Target: cysteine dioxygenase type I from Rhodoplanes sp. Z2-YC6860

Target sequence: MSYTLEQYSTDCRAALLKDPGPAGRELVRQYTEKASTDPEFVAKYLGSDADAERKILYEDPDLHFCILAHVYKGAKNSSPHDHGPSWAIYSQVTGVTEMTDWRLLEKPANGRPGKVARGRTYDLTPGKAHVYNEGDVHSPRRESETRLIRIEGVDLTKVKRDKFEIAA

Starting minibinder sequence: MAEEIRAVVEAYARHGRYFNPAFSYMRYYFYRYGADEELIEELREALREAFGDSLTDEALERILKAIQ

All structures and outcomes here are computed predictions, and none has been tested experimentally.

## Candidate 1

Is Y31F likely to harm binding?

Result: No, it is predicted to be beneficial. In the binder's second helix, F31 keeps the tyrosine's packing against target L104 and G135 and its backbone hydrogen bond to K107, and adds contact with P108. Binder R32 also gains packing against target D162. This largely nonpolar patch seems to prefer a ring without the hydroxyl. The candidate becomes the running best.

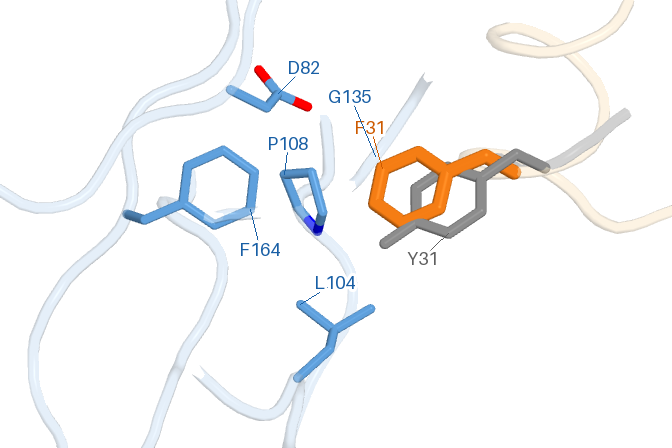
Y31F, with the old side chain gray, the new one orange, and target residues including L104, P108 and G135 blue. Only one of the repeated predictions is pictured each time, with dashes for its possible hydrogen bonds; the discussion ignores those that don't recur across predictions.

## Candidate 2

Weaker or stronger: the binder with P21E+Y25F+R27K+F31K?

Result: Much weaker, by prediction, with no reliable bound structure. In the running best, binder P21 and Y25 touch target H64 and P85, and binder R27 forms a salt bridge with target E134. Putting lysine into the nonpolar site of binder F31 is a plausible cause, though any of the mutations could contribute.

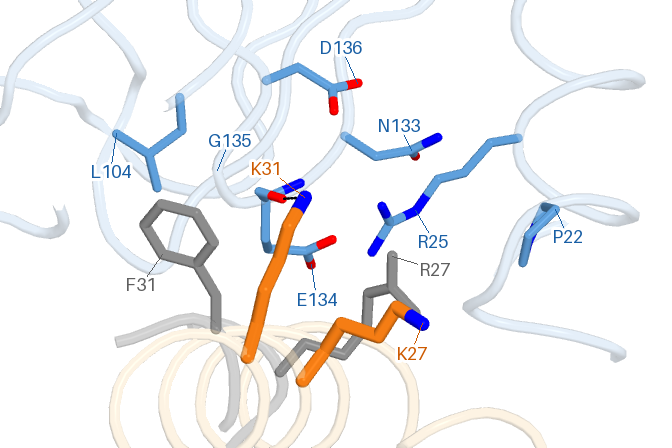
F31K and R27K, with target R25, L104, E134 and G135.

## Candidate 3

Could you tell me whether Y25D+R32F+G34A improves affinity for the target?

Result: No, predicted affinity drops steeply, and the binder cannot be placed with confidence. Phenylalanine cannot keep binder R32's salt bridge to target D162, and Y25D puts a charge where a ring meets target P85. Binder G34, in a loop, only grazes target K107. The separate effects are unknown.

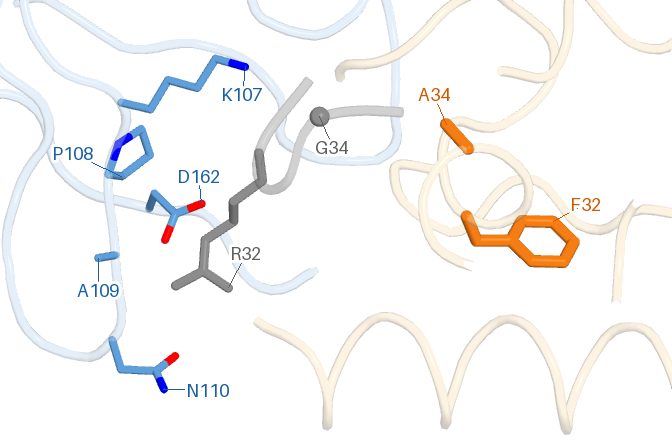
R32F and G34A overlaid on the earlier pose, near target K107, A109 and D162.

## Candidate 4

Would you expect R27H+Y28S+F31L to help the binder engage the target?

Result: No, it is expected to hinder engagement severely, and no dependable complex emerges. The mutations replace the arginine paired with target E134, the tyrosine hydrogen-bonded to target D162 and the ring against target L104. Shrinking all these side chains together probably leaves too little to hold helix 2 in place.

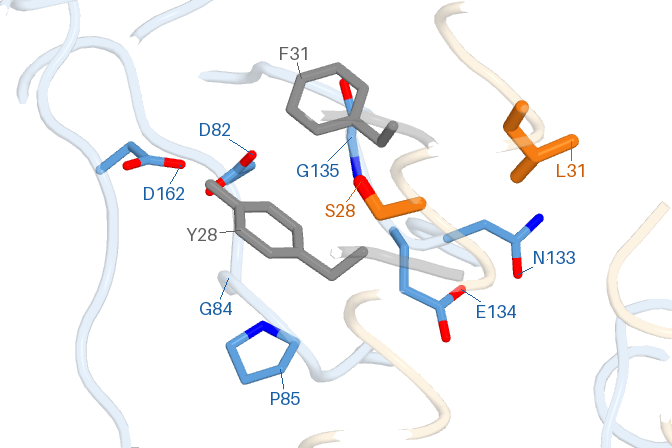
Y28S and F31L, with target G84, P85, E134 and D162.

## Candidate 5

Is A59E+R62K+I67V an upgrade over the running best for binding?

Result: Yes, it is a predicted upgrade. These positions lie in binder helix 4 and make no consistent target contact before or after. Elsewhere, binder Y28 gains a hydrogen bond to target D82, and binder F19 and S24 settle against target H64 and E134, while binder Y18 and R32 lose packing against target D62 and D162. The benefit may be indirect and cannot be assigned to one mutation. All three are carried forward.

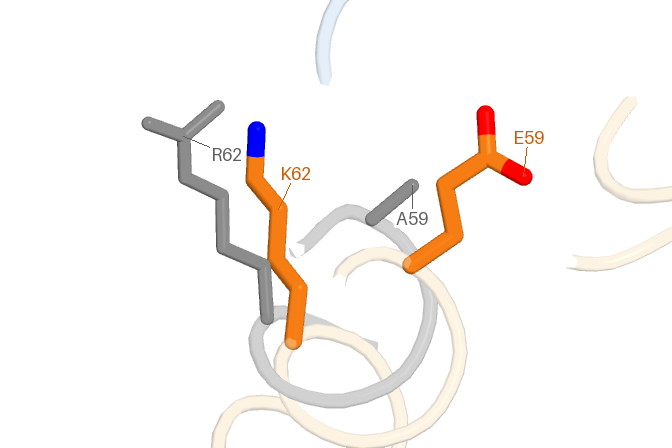
R62K and A59E, with no target residue near enough to draw.

## Candidate 6

If F31H were made, would binding suffer?

Result: Yes, modelled binding would suffer. H31 still touches target G135 but loses L104, P108 and the backbone hydrogen bond to K107. Binder R32 picks up the contacts with target K107 and P108, while binder Y28 loses packing against target D162. The smaller, more polar ring appears to fill this patch less well, so F31 stays.

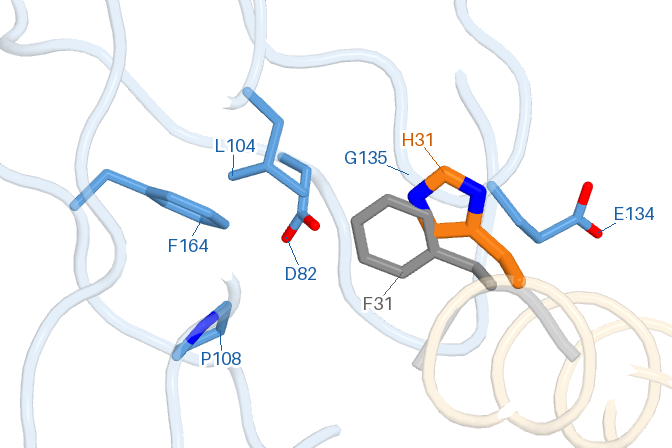
F31H, with target L104, P108 and G135.

## Candidate 7

Is P21F+F23G+R27L+F30W likely to be harmful to binding?

Result: Yes, it is predicted to be very harmful, leaving the binding position uncertain. F23G removes the ring lying on target P20 and G21 and may loosen helix 2, while R27L removes the charge paired with target E134. P21F adds bulk beside target H64 and V154, and F30W enlarges a residue that hardly reaches target K107. No single cause can be isolated.

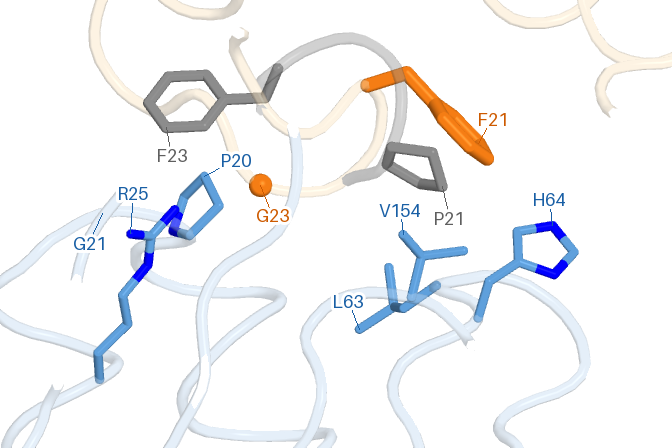
P21F and F23G, with target P20, G21, H64 and V154.

## Candidate 8

Weaker or stronger: the binder carrying F23I+S24N+R27K+Y28M?

Result: Far weaker in the prediction, which finds no convincing way to seat it. In the running best, binder S24 hydrogen-bonds to target R25 and E134, and binder Y28 to target D82 and D162. Methionine lacks tyrosine's hydroxyl, and S24N and R27K alter the reach of polar groups, so this network may fail. F23I also removes the ring covering target P20 and G21.

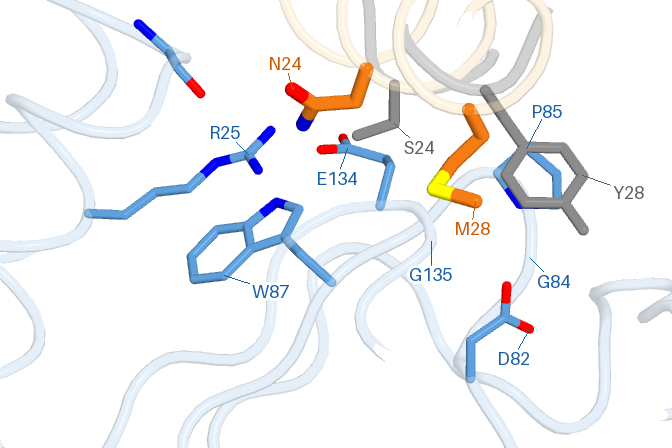
Y28M and S24N overlaid on the earlier pose, near target R25, D82, P85 and E134.

## Candidate 9

I'd be obliged if you could tell me: does F23N+Y25D+R27H+F31I improve affinity?

Result: No, computed affinity falls sharply, and there is no trustworthy complex to inspect. The binder gives up the aromatic rings facing target P20, P85 and L104, along with the arginine facing target E134. Losing packing surface along so much of helix 2 probably contributes.

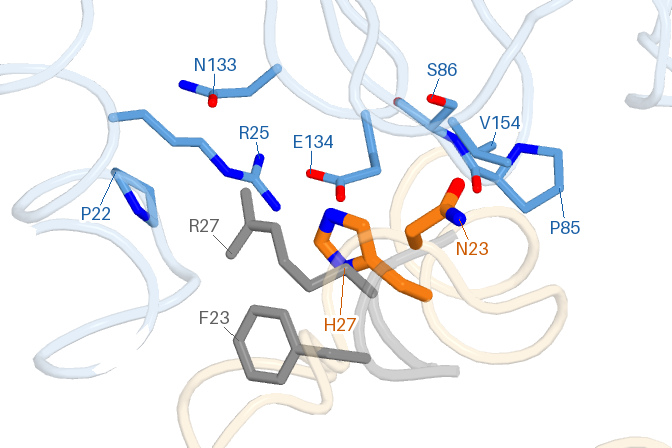
F23N and R27H overlaid on the earlier pose, near target P22, R25 and E134.

## Candidate 10

Would you expect Y18I+P21T+Y28R+F30D to help engagement?

Result: No, it is expected to hinder engagement greatly, with the binder's placement unresolved. In the running best, binder loop residue Y18 rests on target L17 and L63, binder P21 on target H64 and V154, and binder Y28 on target G84 and P85. The replacements may fit these surfaces poorly. F30D adds a charge at the interface's edge, with unknown effect.

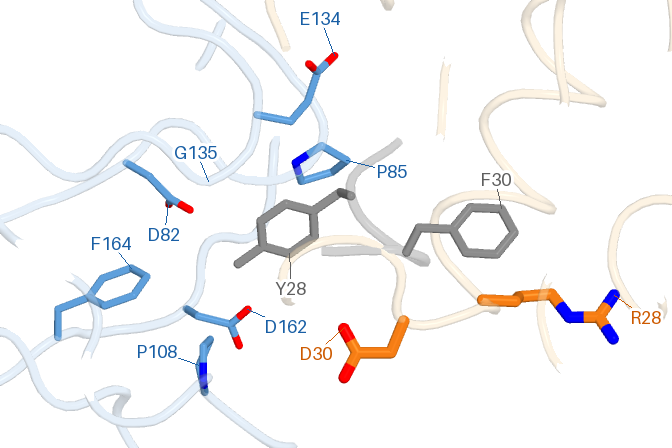
Y28R and F30D overlaid on the earlier pose, near target D82, P85, P108 and D162.

## Candidate 11

For binding, is F19I+A22L+E42V+F51Y an upgrade over the running best?

Result: Yes, it is a large predicted upgrade. None of the new side chains, in helices 2 and 3, touches the target consistently, and F19I gives up contact with target H64. Binder N20 gains a hydrogen bond to the backbone of target L16, and binder Y18 regains target D62. Binder P21, S24 and Y25 lose packing against target V154, E134 and P85, respectively.

These contacts do not explain so large a gain, which may come from changed packing within the binder. All four mutations are carried forward.

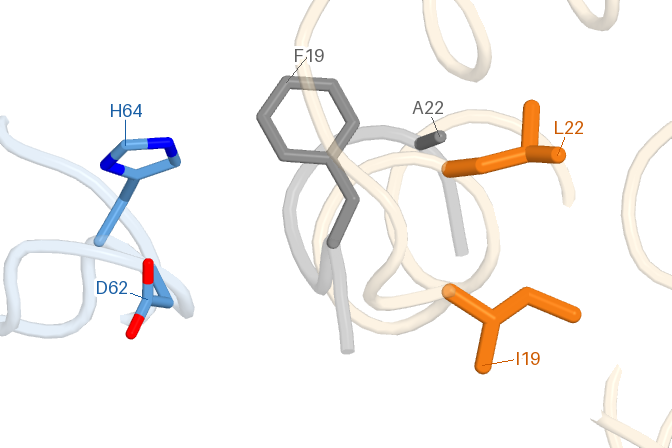
F19I and A22L, with target D62 and H64.

## Candidate 12

If Y28L+F30M+F31V+Y33W were made, would binding suffer?

Result: Yes, predicted binding would suffer badly. The binder shifts, so its L28 lies against target L17 and P20, away from the tyrosine's site by D82 and D162. Binder positions 30, 31 and 33 make no lasting contact, and binder Y18 and N20 lose their respective holds on target L17 and L16. Replacing the rings at 28 and 31 together may unseat the helix.

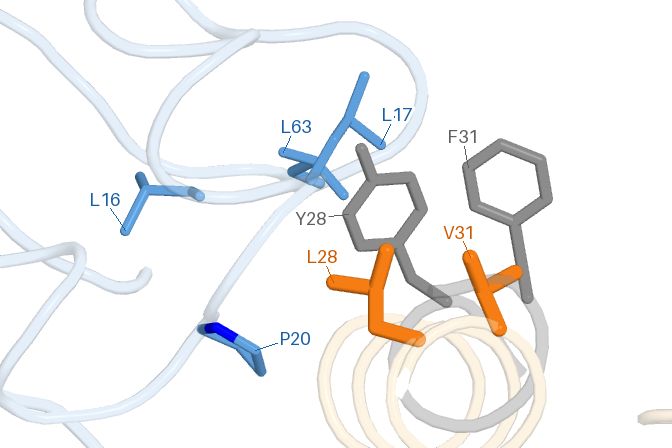
Y28L and F31V, with the old binder overlaid on the new pose, near target L16, L17, P20 and L63.

## Candidate 13

Is N20D+Y28S+R32K likely to harm binding?

Result: Yes, the predicted harm is severe, and no credible bound arrangement appears. Aspartate lacks the amide donor that binder N20 probably offers to the backbone of target L16. Serine is likely too short to reach target D82 and D162, and lysine keeps arginine's charge but may pair differently with D162. Each mutation's share is unknown.

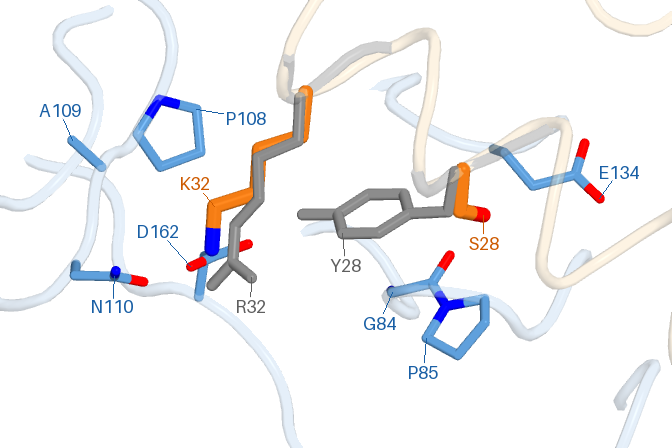
Y28S and R32K overlaid on the earlier pose, near target G84, P85 and D162.

## Candidate 14

Weaker or stronger: the binder with F31H+E37P+V42E+T56S?

Result: Weaker, as modelled. H31 again keeps only target G135, and binder Y28 loses its hydrogen bond to target D82. The other mutations, in helix 3 and a loop, make no regular target contact. Candidate 6 makes histidine the likely cause, although V42E also undoes part of candidate 11.

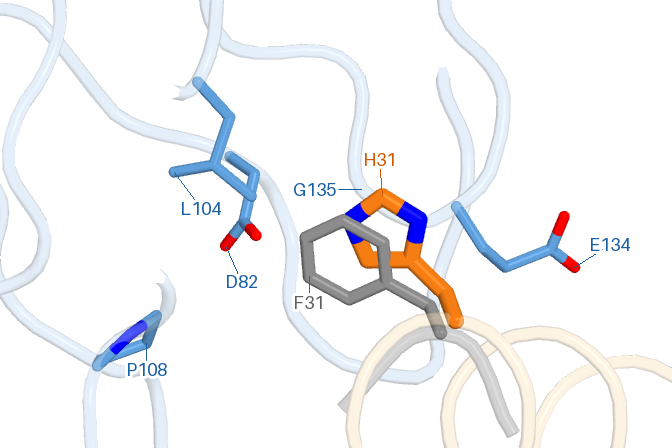
F31H, with target D82, L104, P108 and G135.

## Candidate 15

Would you kindly tell me whether Y28N improves affinity?

Result: No, predicted affinity holds about steady. Binder N28 loses the tyrosine's hydrogen bonds to target D82 and D162, but still packs against G84 and P85 and forms a hydrogen bond to the G84 backbone. That bond may offset the losses, and a ring seems not to be essential here. The running best keeps Y28.

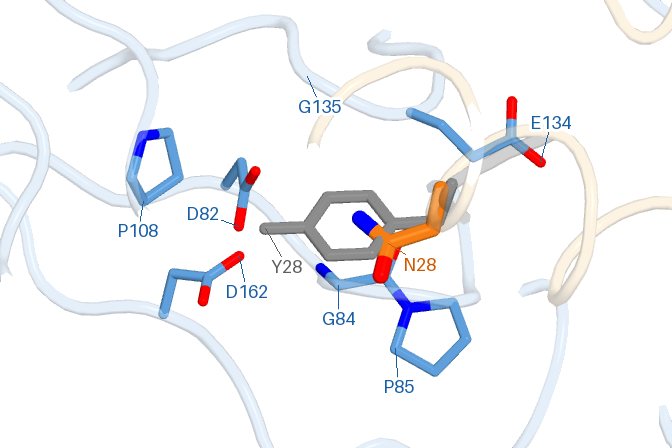
Y28N, with target D82, G84, P85 and D162.

## Candidate 16

Would you expect F31Y+E37P+V42E+T56S to help the binder engage the target?

Result: No, it is expected to hinder engagement. Y31 keeps target L104, G135 and the backbone hydrogen bond to K107, but loses P108, mirroring candidate 1. This fits a preference for phenylalanine, though the other mutations, all off the interface, may share the cost.

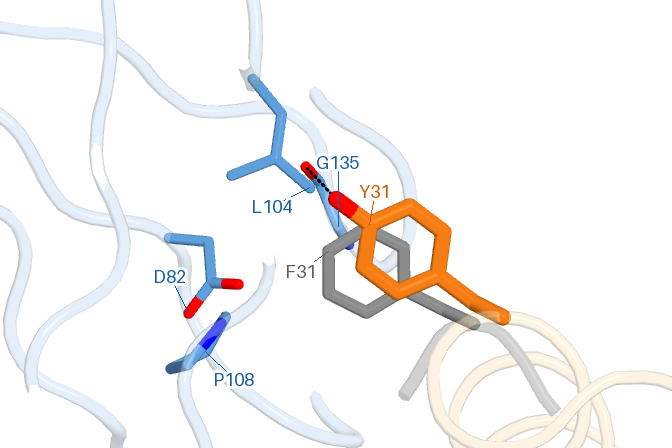
F31Y, with target D82, L104, P108 and G135.

## Candidate 17

Is Y28L an upgrade over the running best for binding?

Result: No, it is a large predicted downgrade. Binder L28 still packs against target G84, P85 and E134, but makes no hydrogen bond to the target. Binder R32 gains a salt bridge to target D82 and contact with P108, which binder F31 loses. Since asparagine is tolerated and the similarly sized leucine is not, this acidic site probably needs a well-placed hydrogen bond donor.

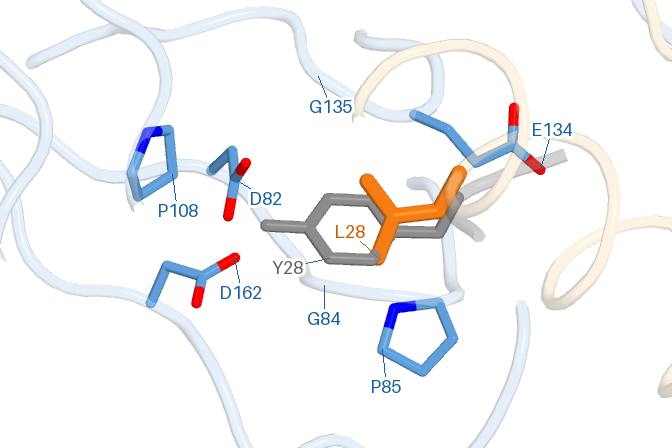
Y28L, with target D82, G84, P85, E134 and D162.

## Candidate 18

If H15K+G16S+R17K+D36T were made, would binding suffer?

Result: No, predicted binding would improve. K15 lies in binder helix 1, and the other mutations are in loops. Only S16 reaches the target, lightly brushing its D62, so the contacts do not explain the gain. The four mutations are kept as a group.

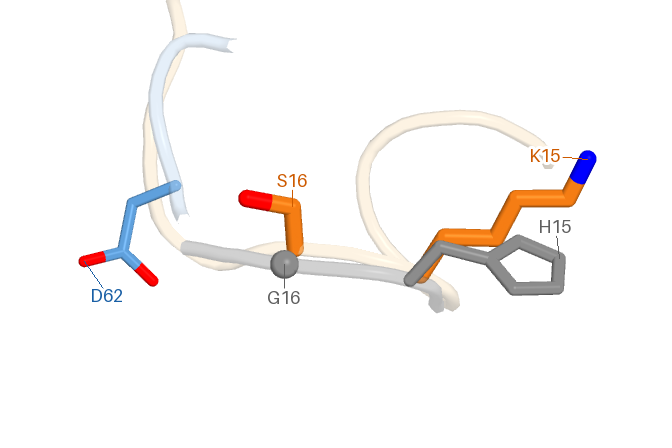
G16S and H15K, with target D62.

## What this target wants from a binder

Candidate 18 is the best design overall and is predicted to bind far better than the starting design. It combines the mutations of candidates 1, 5, 11 and 18.

Final sequence: MAEEIRAVVEAYARKSKYINPLFSYMRYYFFRYGATEELIEVLREALREAYGDSLTDEELEKILKAVQ

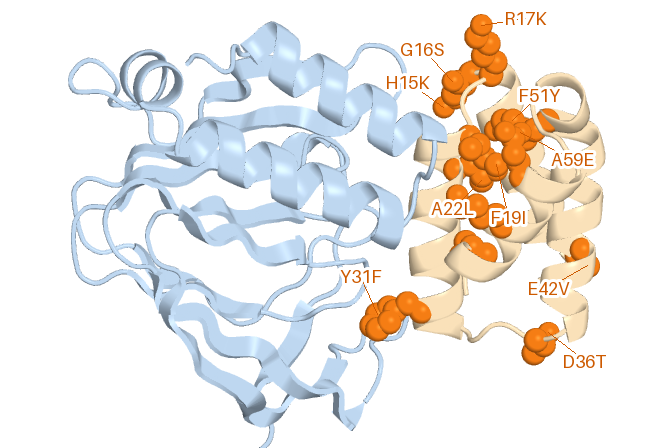
The whole final complex, with the target pale blue, the binder pale orange, and side chains that differ from the start as orange spheres.

The predictions favor an interface carried by binder helix 2 and the loop before it. At binder position 31, phenylalanine suits the patch of target L104, P108 and G135 better than tyrosine or histidine. At position 28, they favor a side chain that both packs against target G84 and P85 and makes a hydrogen bond, as tyrosine and asparagine do.

The other interface positions change only in combinations, so their needs are less certain. The final model places aromatic binder Y18 against target L17, D62 and L63, with a hydrogen bond to R13. Nonpolar binder P21 and F23 cover target H64 and P20, respectively. Small polar residues add hydrogen bonds, from binder N20 to the target L16 backbone and from binder S24 to target R25 and E134. Positively charged binder R27, R32 and, from helix 4, K62 form salt bridges with target E134, D162 and D19, respectively.

Overall, the predictions favor preserving this face while varying the positions around and behind it, where most of the improving mutations lie. They argue against leucine at 28, a more polar ring at 31, and replacing several of helix 2's contact residues at once.